A phenylalanine on a strand of the target, a DUF3862 domain-containing protein from Paenibacillus, was the landmark of this site, and the starting nanobody gathered its aromatic side chains around it. Nothing was measured in a lab: all structures were modelled, and each effect was judged from a computed assessment of the interface.

Target sequence: MVAERHLPRKQAHRPKKQATITKEEFNKIENGQTYEEVAKIIGGPGELVAEAGTKGEKSHTVGYMYKGEGSPGANANFAFQDGKLVTKAQFGLK

Starting nanobody: QVKLEESGGGLVQAGRSLRLSCAASEHLDSLNALGWFRQAPGKERESVAVIMVIGGFTSYADSVKGRFTISRDNAKKTLYLQMNSLKPEDTAVYYCAAVEKGPDEFDSWGQGTQVTVSS

In silico complex, binder last:
Amino acid sequence: MVAERHLPRKQAHRPKKQATITKEEFNKIENGQTYEEVAKIIGGPGELVAEAGTKGEKSHTVGYMYKGEGSPGANANFAFQDGKLVTKAQFGLK
Amino acid sequence: QVKLEESGGGLVQAGRSLRLSCAASEHLDSLNALGWFRQAPGKERESVAVIMVIGGFTSYADSVKGRFTISRDNAKKTLYLQMNSLKPEDTAVYYCAAVEKGPDEFDSWGQGTQVTVSS
């Protein structure tokens, strides 16, 4: 091995942290979006809080939570069914 | 507008458990989300636990993960919070709240039930 302290192989890639969500970002998120689209709006991954069913099937249901900017414990929760956002809810976002 | 009424609060010794109930005036499946929130004297209200009606997903504040469990009984129109391993820091008025279909924020609230955890 060369004496170089070899950096991660992925260029410009950083380990991701759970993103925090603002009220402005929450308001841009619409039903029918994929999780990937939602995460792009927020600027990073959320916490996977549940998964049921088999990916690719209509019954596949996934839940994500984001910690938010705002009041103590500000947060948002997103439910995806068949890969698409079907409901969202928030508390305390600013 | 859904009506919510909390019960089951009280004085409890640290390390013990308590179960809160929240009776709803409507079928729970008519709602978008339900949650438990708390407010200690002189502090802002904070989120404790949320359940999304679609999928039944639950999420928790970091301070209560592994100790508190949100659940529901649709037949009884009741939301629950099981609180185990209680700490003095859990002392607060606990509120049940709901997100109705259409809105995306908690806009229906109970009057609250006091939980006091003594050391």
């Amino acid at each position: 091995m060369v004496a170089e302290r070899h950096l991660p192989r992925k260029q410009a890639h950083r380990p991701k942290k759970q993103a925090t969500i603002t009220k402005e970002e929450f308001n841009k998120i619409e039903n029918g979006q994929t999780y990937e689209e939602v995460a792009k709006i927020i600027g990073g991954p959320g916490e996977l809080v549940a998964e049921a069913g088999t990916k690719g099937e209509k019954s596949h249901t996934v839940g994500y939570m984001y910690k938010g900017e705002g009041s103590p414990g500000a947060n948002a929760n997103f439910a995806f069914q068949d890969g698409k956002l079907v409901t969202k809810a928030q508390f305390g976002l600013k | 507008q859904v009506k919510l009424e909390e019960s089951g609060g009280g004085l409890v010794q640290a390390g013990r458990s308590l179960r809160l109930s929240c009776a709803a005036s409507e079928h729970l499946d008519s709602l978008n989300a339900l949650g438990w929130f708390r407010q200690a004297p002189g502090k802002e209200r904070e989120s404790v636990a949320v359940i999304m009606v679609i999928g039944g997903f639950t999420s928790y504040a970091d301070s209560v993960k592994g100790r508190f469990t949100i659940s529901r009984d649709n037949a009884k129109k009741t939301l629950y919070l099981q609180m185990n391993s209680l700490k003095p820091e859990d002392t607060a008025v606990y509120y049940c709240a709901a997100v109705e279909k259409g809105p995306d924020e908690f806009d229906s609230w109970g009057q609250g039930t006091q939980v006091t955890v003594s050391s």

Numbering is sequential along each chain and follows no antibody scheme. The landmark, target Phe91, met the binder's framework residues Phe37, Ser47 and Trp109, along with Phe106 of CDR3. CDR2 lay across neighboring strands, while binder Asp62 and Lys65 formed salt bridges with target Lys67 and Glu47, respectively. Every swap below was made in the binder, on the best design so far.

## Design 1: A33V+E105A

Ala33 in CDR1 grazed target Ala89, and Glu105 in CDR3 formed a salt bridge with target Lys23. Relative to the starting design, A33V+E105A made the predicted interaction much weaker and was dropped.

Val33 pressed against Ala89, but Ala105 had no lasting contact. Binder Met52 shifted from target Lys88 and Ala89 toward Phe78 and Ala79, and binder Ile54 left target Thr87. Either crowding of CDR2 or the lost charge pair could have been responsible.

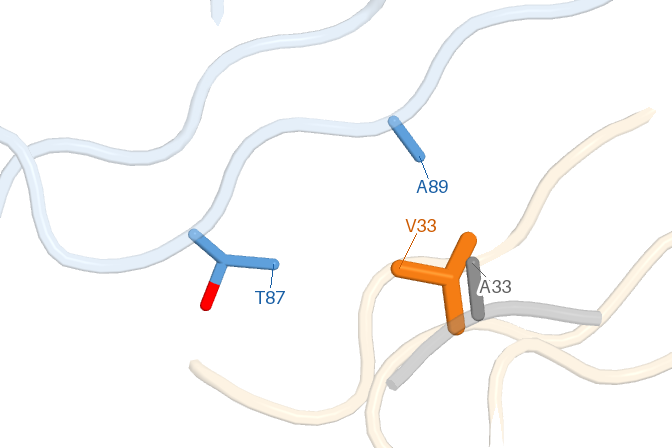
A33V near target Thr87 and Ala89, with the old side chain in gray, the new one in orange and target residues in blue. Each close-up shows one of several predicted models, with close polar atoms joined by dashes; the text counts only contacts that most of the models share.

## Design 2: V53M

Val53 in CDR2 had no regular contact with the target. It seemed that V53M was inconsequential for predicted binding, and it was not kept.

Met53 also stayed clear of the target, which probably explained the tolerance. A salt bridge appeared between binder Asp104 and target Lys88 without any evident benefit.

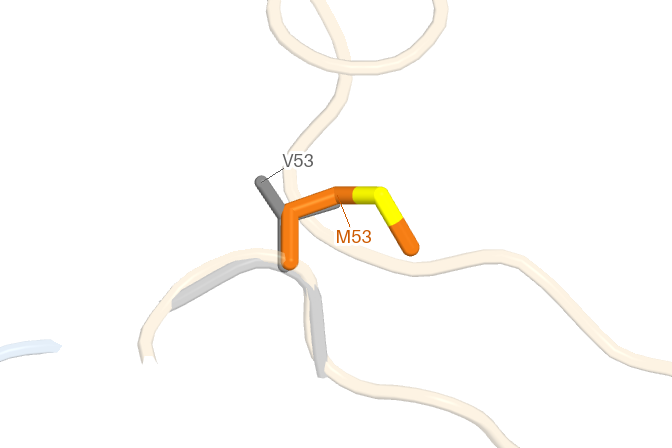
V53M, with no target residue close enough to draw.

## Design 3: D104I

Asp104 in CDR3 rested against target Phe26 and Lys88, and its backbone hydrogen-bonded to that of target Gln90. As far as predicted binding went, D104I was strongly detrimental and was discarded.

Ile104 only brushed Lys88 and Ala89, having lost both Phe26 and the backbone bond. A branched, nonpolar side chain probably sat poorly beside the lysine and disturbed the loop's approach to the strand.

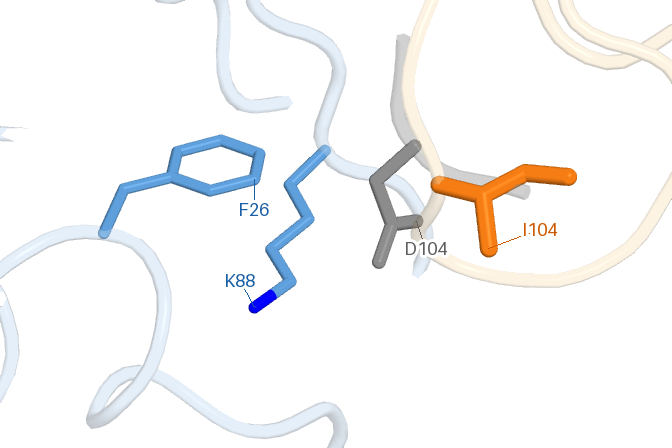
D104I beside target Phe26 and Lys88.

## Design 4: F57Y

Phe57 in CDR2 covered target Ala50, Thr61, Val62, Gly63 and Ala79. Compared with the best design so far, F57Y made the modelled interaction much weaker and was rejected.

Tyr57 reached Val49 and hydrogen-bonded to the backbone of target Phe78, but gave up Thr61 and Val62. Small residues such as glycine and alanine leave a shallow floor for a ring to lie on, and accommodating the hydroxyl may have pulled the ring out of place.

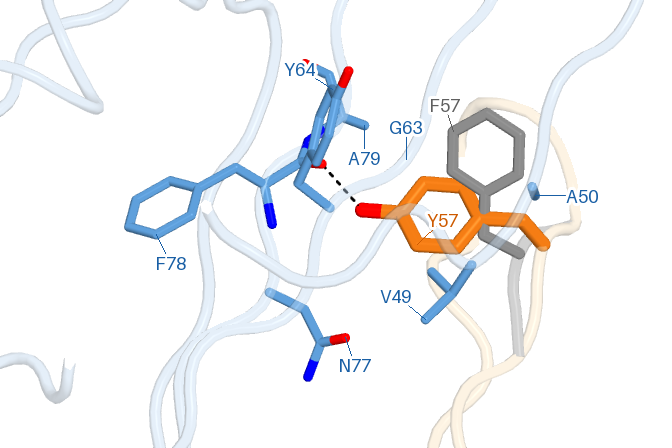
F57Y among target Val49, Ala50, Gly63, Phe78 and Ala79.

## Design 5: V99R

Val99 in CDR3 made only glancing contact with target Ala89. V99R appeared highly unfavorable to predicted binding and was set aside.

The complex could not be modelled reliably, so there were no new contacts to interpret. A long, positive side chain may have had too little room near Ala89, with target Lys88 also close by.

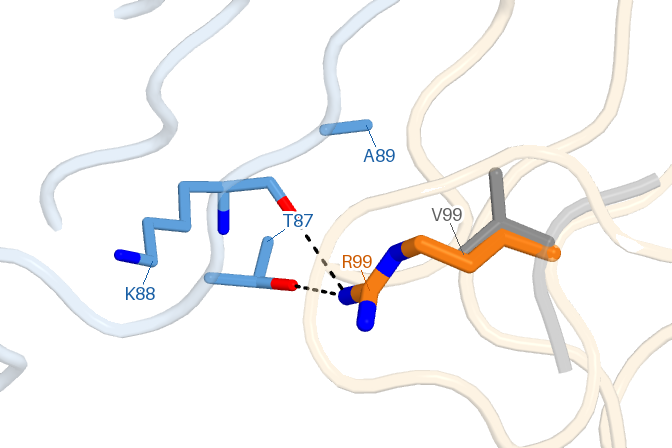
V99R near target Thr87, Lys88 and Ala89.

## Design 6: S59N+D104M

Ser59 in CDR2 touched target Met65 and hydrogen-bonded to Asn77, while Asp104 met target Phe26, Lys88 and the Gln90 backbone. For computed binding, S59N+D104M was very harmful and went no further.

Asn59 preserved the serine's contacts. Met104 still lay against Phe26 and Lys88 but lacked the backbone bond. That loss, shared with D104I, made position 104 the likelier cause, although the swaps were not separated.

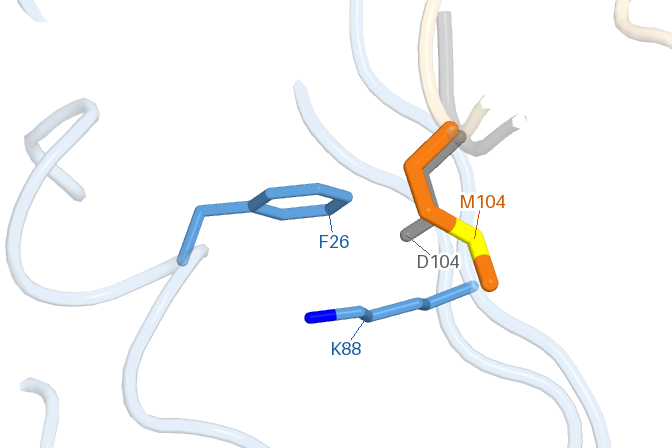
D104M beside target Phe26 and Lys88.

## Design 7: N32D+M52Y

Asn32 in CDR1 skimmed target Thr87, and Met52 in CDR2 nestled among target Asn77, Thr87, Lys88 and Ala89. Against the best design so far, N32D+M52Y greatly weakened the predicted interaction and was dropped.

Asp32 moved against Thr87, and Tyr52 hydrogen-bonded to Asn77 and kept Ala89 but lost Thr87 and Lys88. Binder Ile54, Ser59 and Phe106 also let go of target Thr87, Met65 and Gln90, respectively. A rigid ring may have fitted less well than flexible methionine, though the new charge at 32 could have contributed.

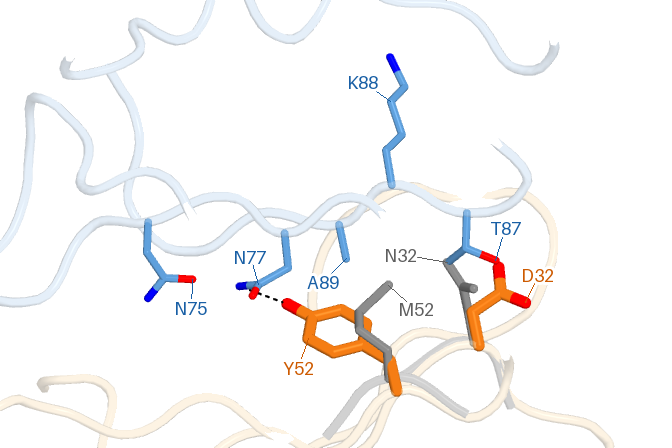
M52Y and N32D near target Asn77, Thr87, Lys88 and Ala89.

## Design 8: F57I+F106G

Phe57 occupied the target patch around Gly63, and Phe106 leaned on target Gln90 and Phe91. F57I+F106G looked unfavorable to modelled binding and was not retained.

Ile57 held most of the patch apart from Val62, whereas Gly106 hardly reached Gln90. The nanobody shifted, bringing its Ala97 and Val99 onto Phe91. Binder Asp62 traded its salt bridge with target Lys67 for a position near the like-charged Glu47, and contacts with target Val86 and Met65 were lost. Removing both rings probably let the binder slide.

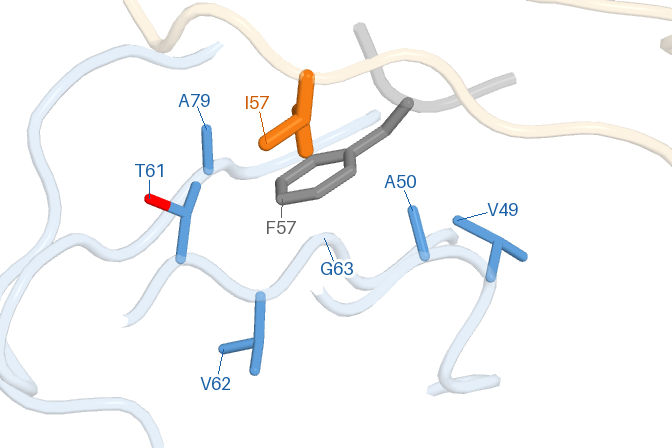
F57I among target Ala50, Thr61, Val62, Gly63 and Ala79.

## Design 9: I54E

Ile54 in CDR2 sat against target Val86 and Thr87. In terms of expected binding, I54E was detrimental and was left behind.

Glu54 kept Val86 but lost Thr87. The valine and the threonine's methyl group offered a nonpolar surface that probably suited isoleucine better than a carboxylate.

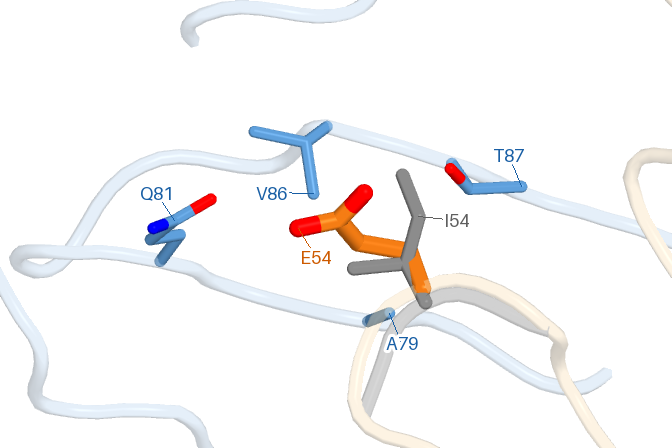
I54E near target Ala79, Gln81, Val86 and Thr87.

## Design 10: V99K

Val99 lay just within reach of target Ala89. Relative to the best design so far, V99K made the computed interaction far weaker and was rejected.

Lys99 made firmer contact with Ala89, but binder Asp104 came away from target Lys88. As with arginine, the length or the positive charge may have unsettled CDR3.

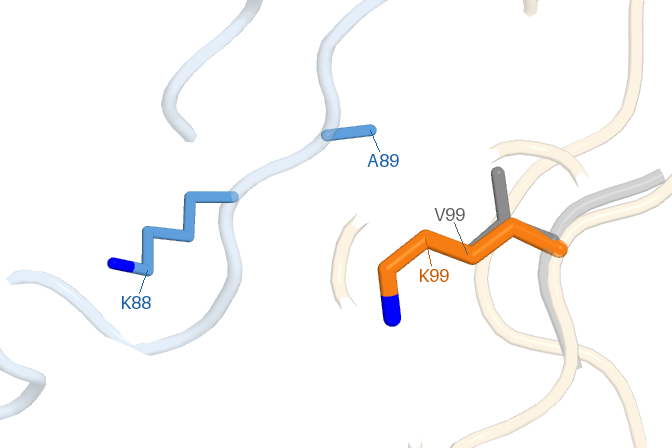
V99K beside target Lys88 and Ala89.

## Design 11: A33P+D104N

Ala33 lightly touched target Ala89, and Asp104 held CDR3 against target Phe26, Lys88 and Gln90. It seemed that A33P+D104N was very unfavorable to predicted binding, and the pair was discarded.

Asn104 kept the aspartate's contacts, including the backbone bond, and binder Glu44 gained a hydrogen bond to target Ser71. Pro33 pressed on Ala89, while Met52 lost target Lys88 and Ala89 and Ile54 lost Thr87. The same losses had accompanied Val33, suggesting that bulk at 33 displaced CDR2. Removing the charge at 104 remained another possible cause.

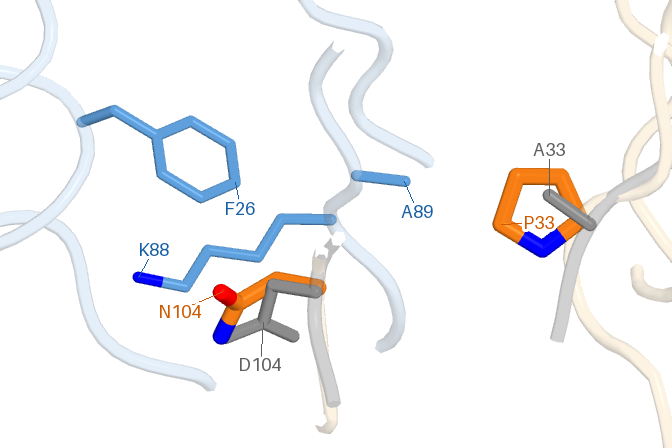
D104N and A33P near target Phe26, Lys88 and Ala89.

## Design 12: S59Y

Ser59 lay against target Met65 and hydrogen-bonded to target Asn77. As far as modelled binding went, S59Y was severely detrimental and was dropped.

Tyr59 retained Met65 but lost the bond to Asn77, probably because it was too long to reach that partner correctly. New interactions elsewhere did not compensate: binder Ser47 bonded to the target Gly73 backbone, and Asp104 formed a salt bridge with target Lys88.

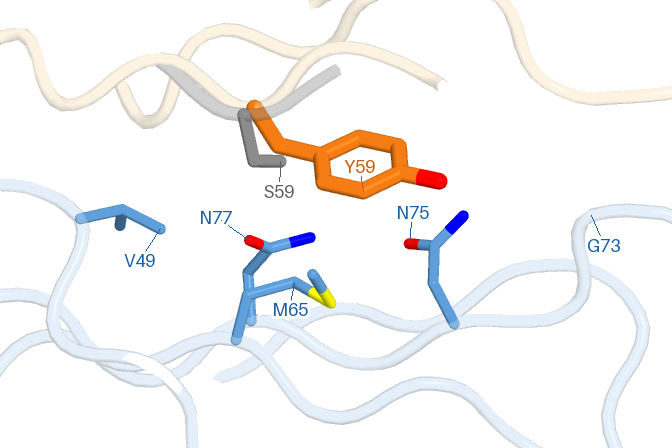
S59Y near target Met65, Gly73, Asn75 and Asn77.

## Design 13: I54R+D104I

Ile54 covered target Val86 and Thr87, and Asp104 engaged target Phe26, Lys88 and Gln90. Compared with the best design so far, I54R+D104I left the predicted interaction much weaker and was set aside.

No dependable binding arrangement emerged. D104I had already caused a large predicted loss alone, so this design said little about arginine at 54.

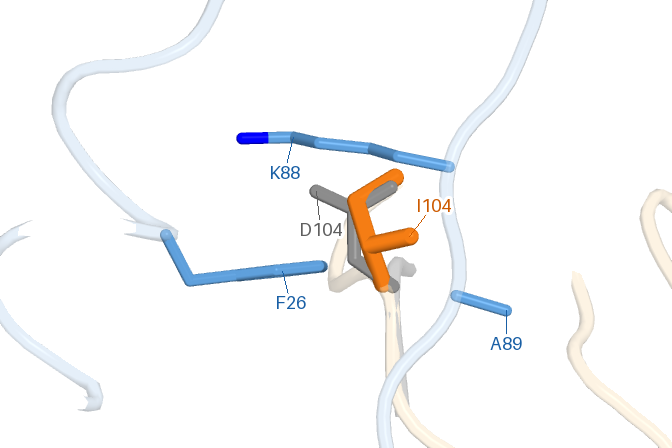
D104I near target Phe26, Lys88 and Ala89.

## Design 14: F57Q

The Phe57 ring spanned target Ala50, Thr61, Val62, Gly63 and Ala79. F57Q appeared unfavorable to computed binding and was not kept.

Gln57 touched Val49 and Gly63 and, like tyrosine, hydrogen-bonded to the target Phe78 backbone. Both swaps exchanged part of the ring's footprint for that bond, apparently a poor trade. The contacts did not explain why glutamine cost less than tyrosine.

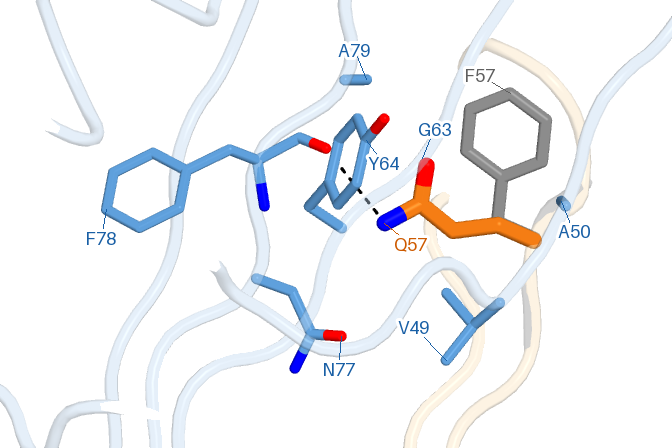
F57Q among target Val49, Ala50, Gly63, Phe78 and Ala79.

## Design 15: V99G

Val99 had just its marginal contact with target Ala89. For predicted binding, V99G was beneficial, and this became the best design so far.

Gly99 had no persistent target contact, so the gain was presumably indirect. Removing the side chain may have relieved crowding or let CDR3 bend more comfortably, which would also fit the poor showing of lysine and arginine.

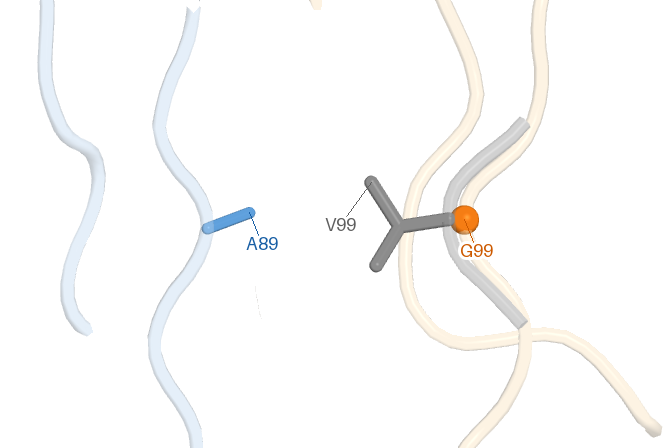
V99G near target Ala89.

## Design 16: N32T

In the design now carrying Gly99, Asn32 hydrogen-bonded to target Thr87 and the backbone of Lys88. Relative to that design, N32T made the modelled interaction much weaker and was rejected.

Thr32 only grazed those residues and formed neither bond. The shorter, branched side chain probably could not reproduce the reach and geometry of the asparagine amide.

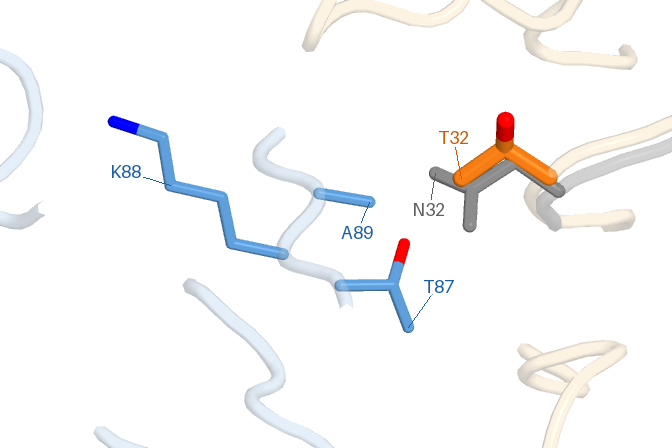
N32T near target Thr87, Lys88 and Ala89.

## Design 17: L34M+V53M

Neither Leu34 in CDR1 nor Val53 in CDR2 had a steady partner on the target. It seemed that L34M+V53M was favorable to predicted binding, and both swaps were carried forward with V99G.

Neither methionine engaged the target, so the contacts did not explain the gain. Altered packing within the nanobody may have supported the loops. V53M alone had been neutral, but that was before V99G, so the credit could not be assigned to L34M.

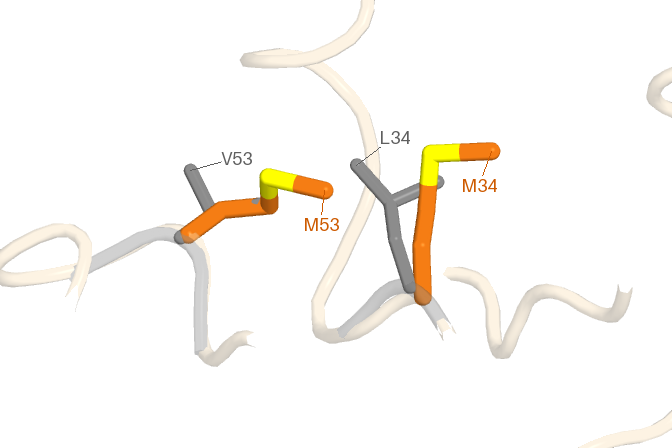
L34M and V53M, with no target residue close enough to draw.

## Design 18: P103R

Pro103 in CDR3 made no sustained contact with the target. As far as expected binding went, P103R was beneficial and was added to the best design so far.

Arg103 merely brushed target Lys88, an unlikely source of attraction given their like charges. Replacing proline may instead have freed the backbone next to Asp104, but the contacts left the reason open.

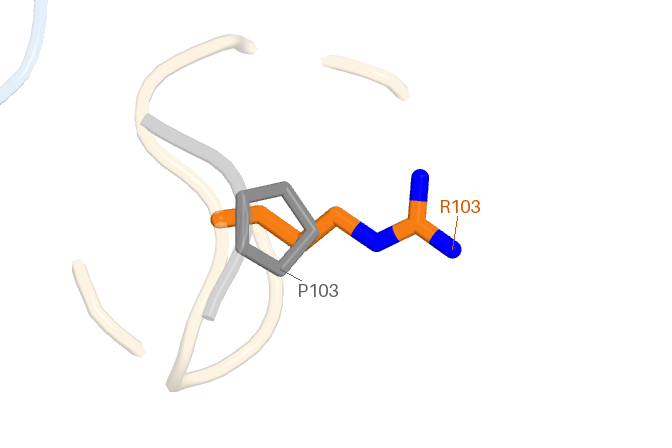
P103R, with no target residue close enough to draw.

## The resulting nanobody

The best design overall carried L34M+V53M+V99G+P103R. It was predicted to bind far better than the start, with a confidently modelled interface.

Final sequence: QVKLEESGGGLVQAGRSLRLSCAASEHLDSLNAMGWFRQAPGKERESVAVIMMIGGFTSYADSVKGRFTISRDNAKKTLYLQMNSLKPEDTAVYYCAAGEKGRDEFDSWGQGTQVTVSS

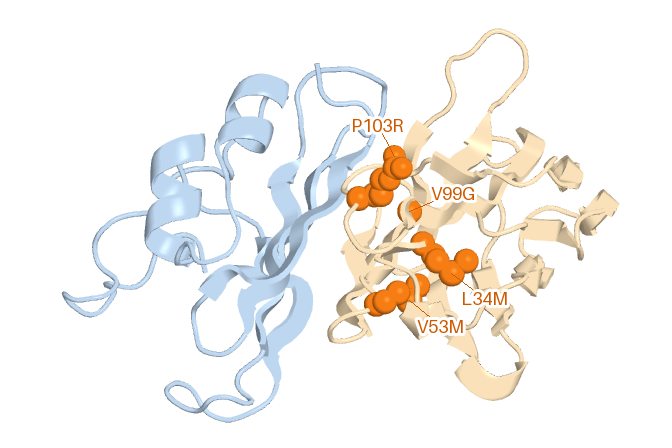
The whole final complex, with the target in pale blue, the binder in pale orange and side chains that differ from the start as orange spheres.

## What this target wants

The predictions favored preserving the main contacts and adjusting the loop residues around them. In CDR2, that meant phenylalanine at 57 over the target's Gly63 patch, nonpolar isoleucine at 54 against Val86 and Thr87, and small, polar serine at 59 bonded to Asn77. Flexible Met52 also belonged to this surface, though it was only swapped in a pair. Beside the target strand from Thr87 to Gln90, the models favored the amide of binder Asn32, aspartate at 104 with its backbone bond intact, and glycine at 99.

Binder Phe37, Ser47, Phe106 and Trp109 still surrounded target Phe91, Glu44 and Glu46 flanked target Pro72, and Asp62 and Lys65 kept their salt bridges. None of these was tested alone. The starting salt bridge from binder Glu105 to target Lys23 was absent from the final model.

The predictions argued against long, positive side chains at 99, polar replacements at 57, glutamate at 54, tyrosine at 59, threonine at 32, nonpolar residues at 104 and, less certainly, extra bulk at 33. A new hydrogen bond or salt bridge was a poor guide to success. The swaps that were kept, including Met34, Met53 and Arg103, all fell at positions with little or no direct contact with the target.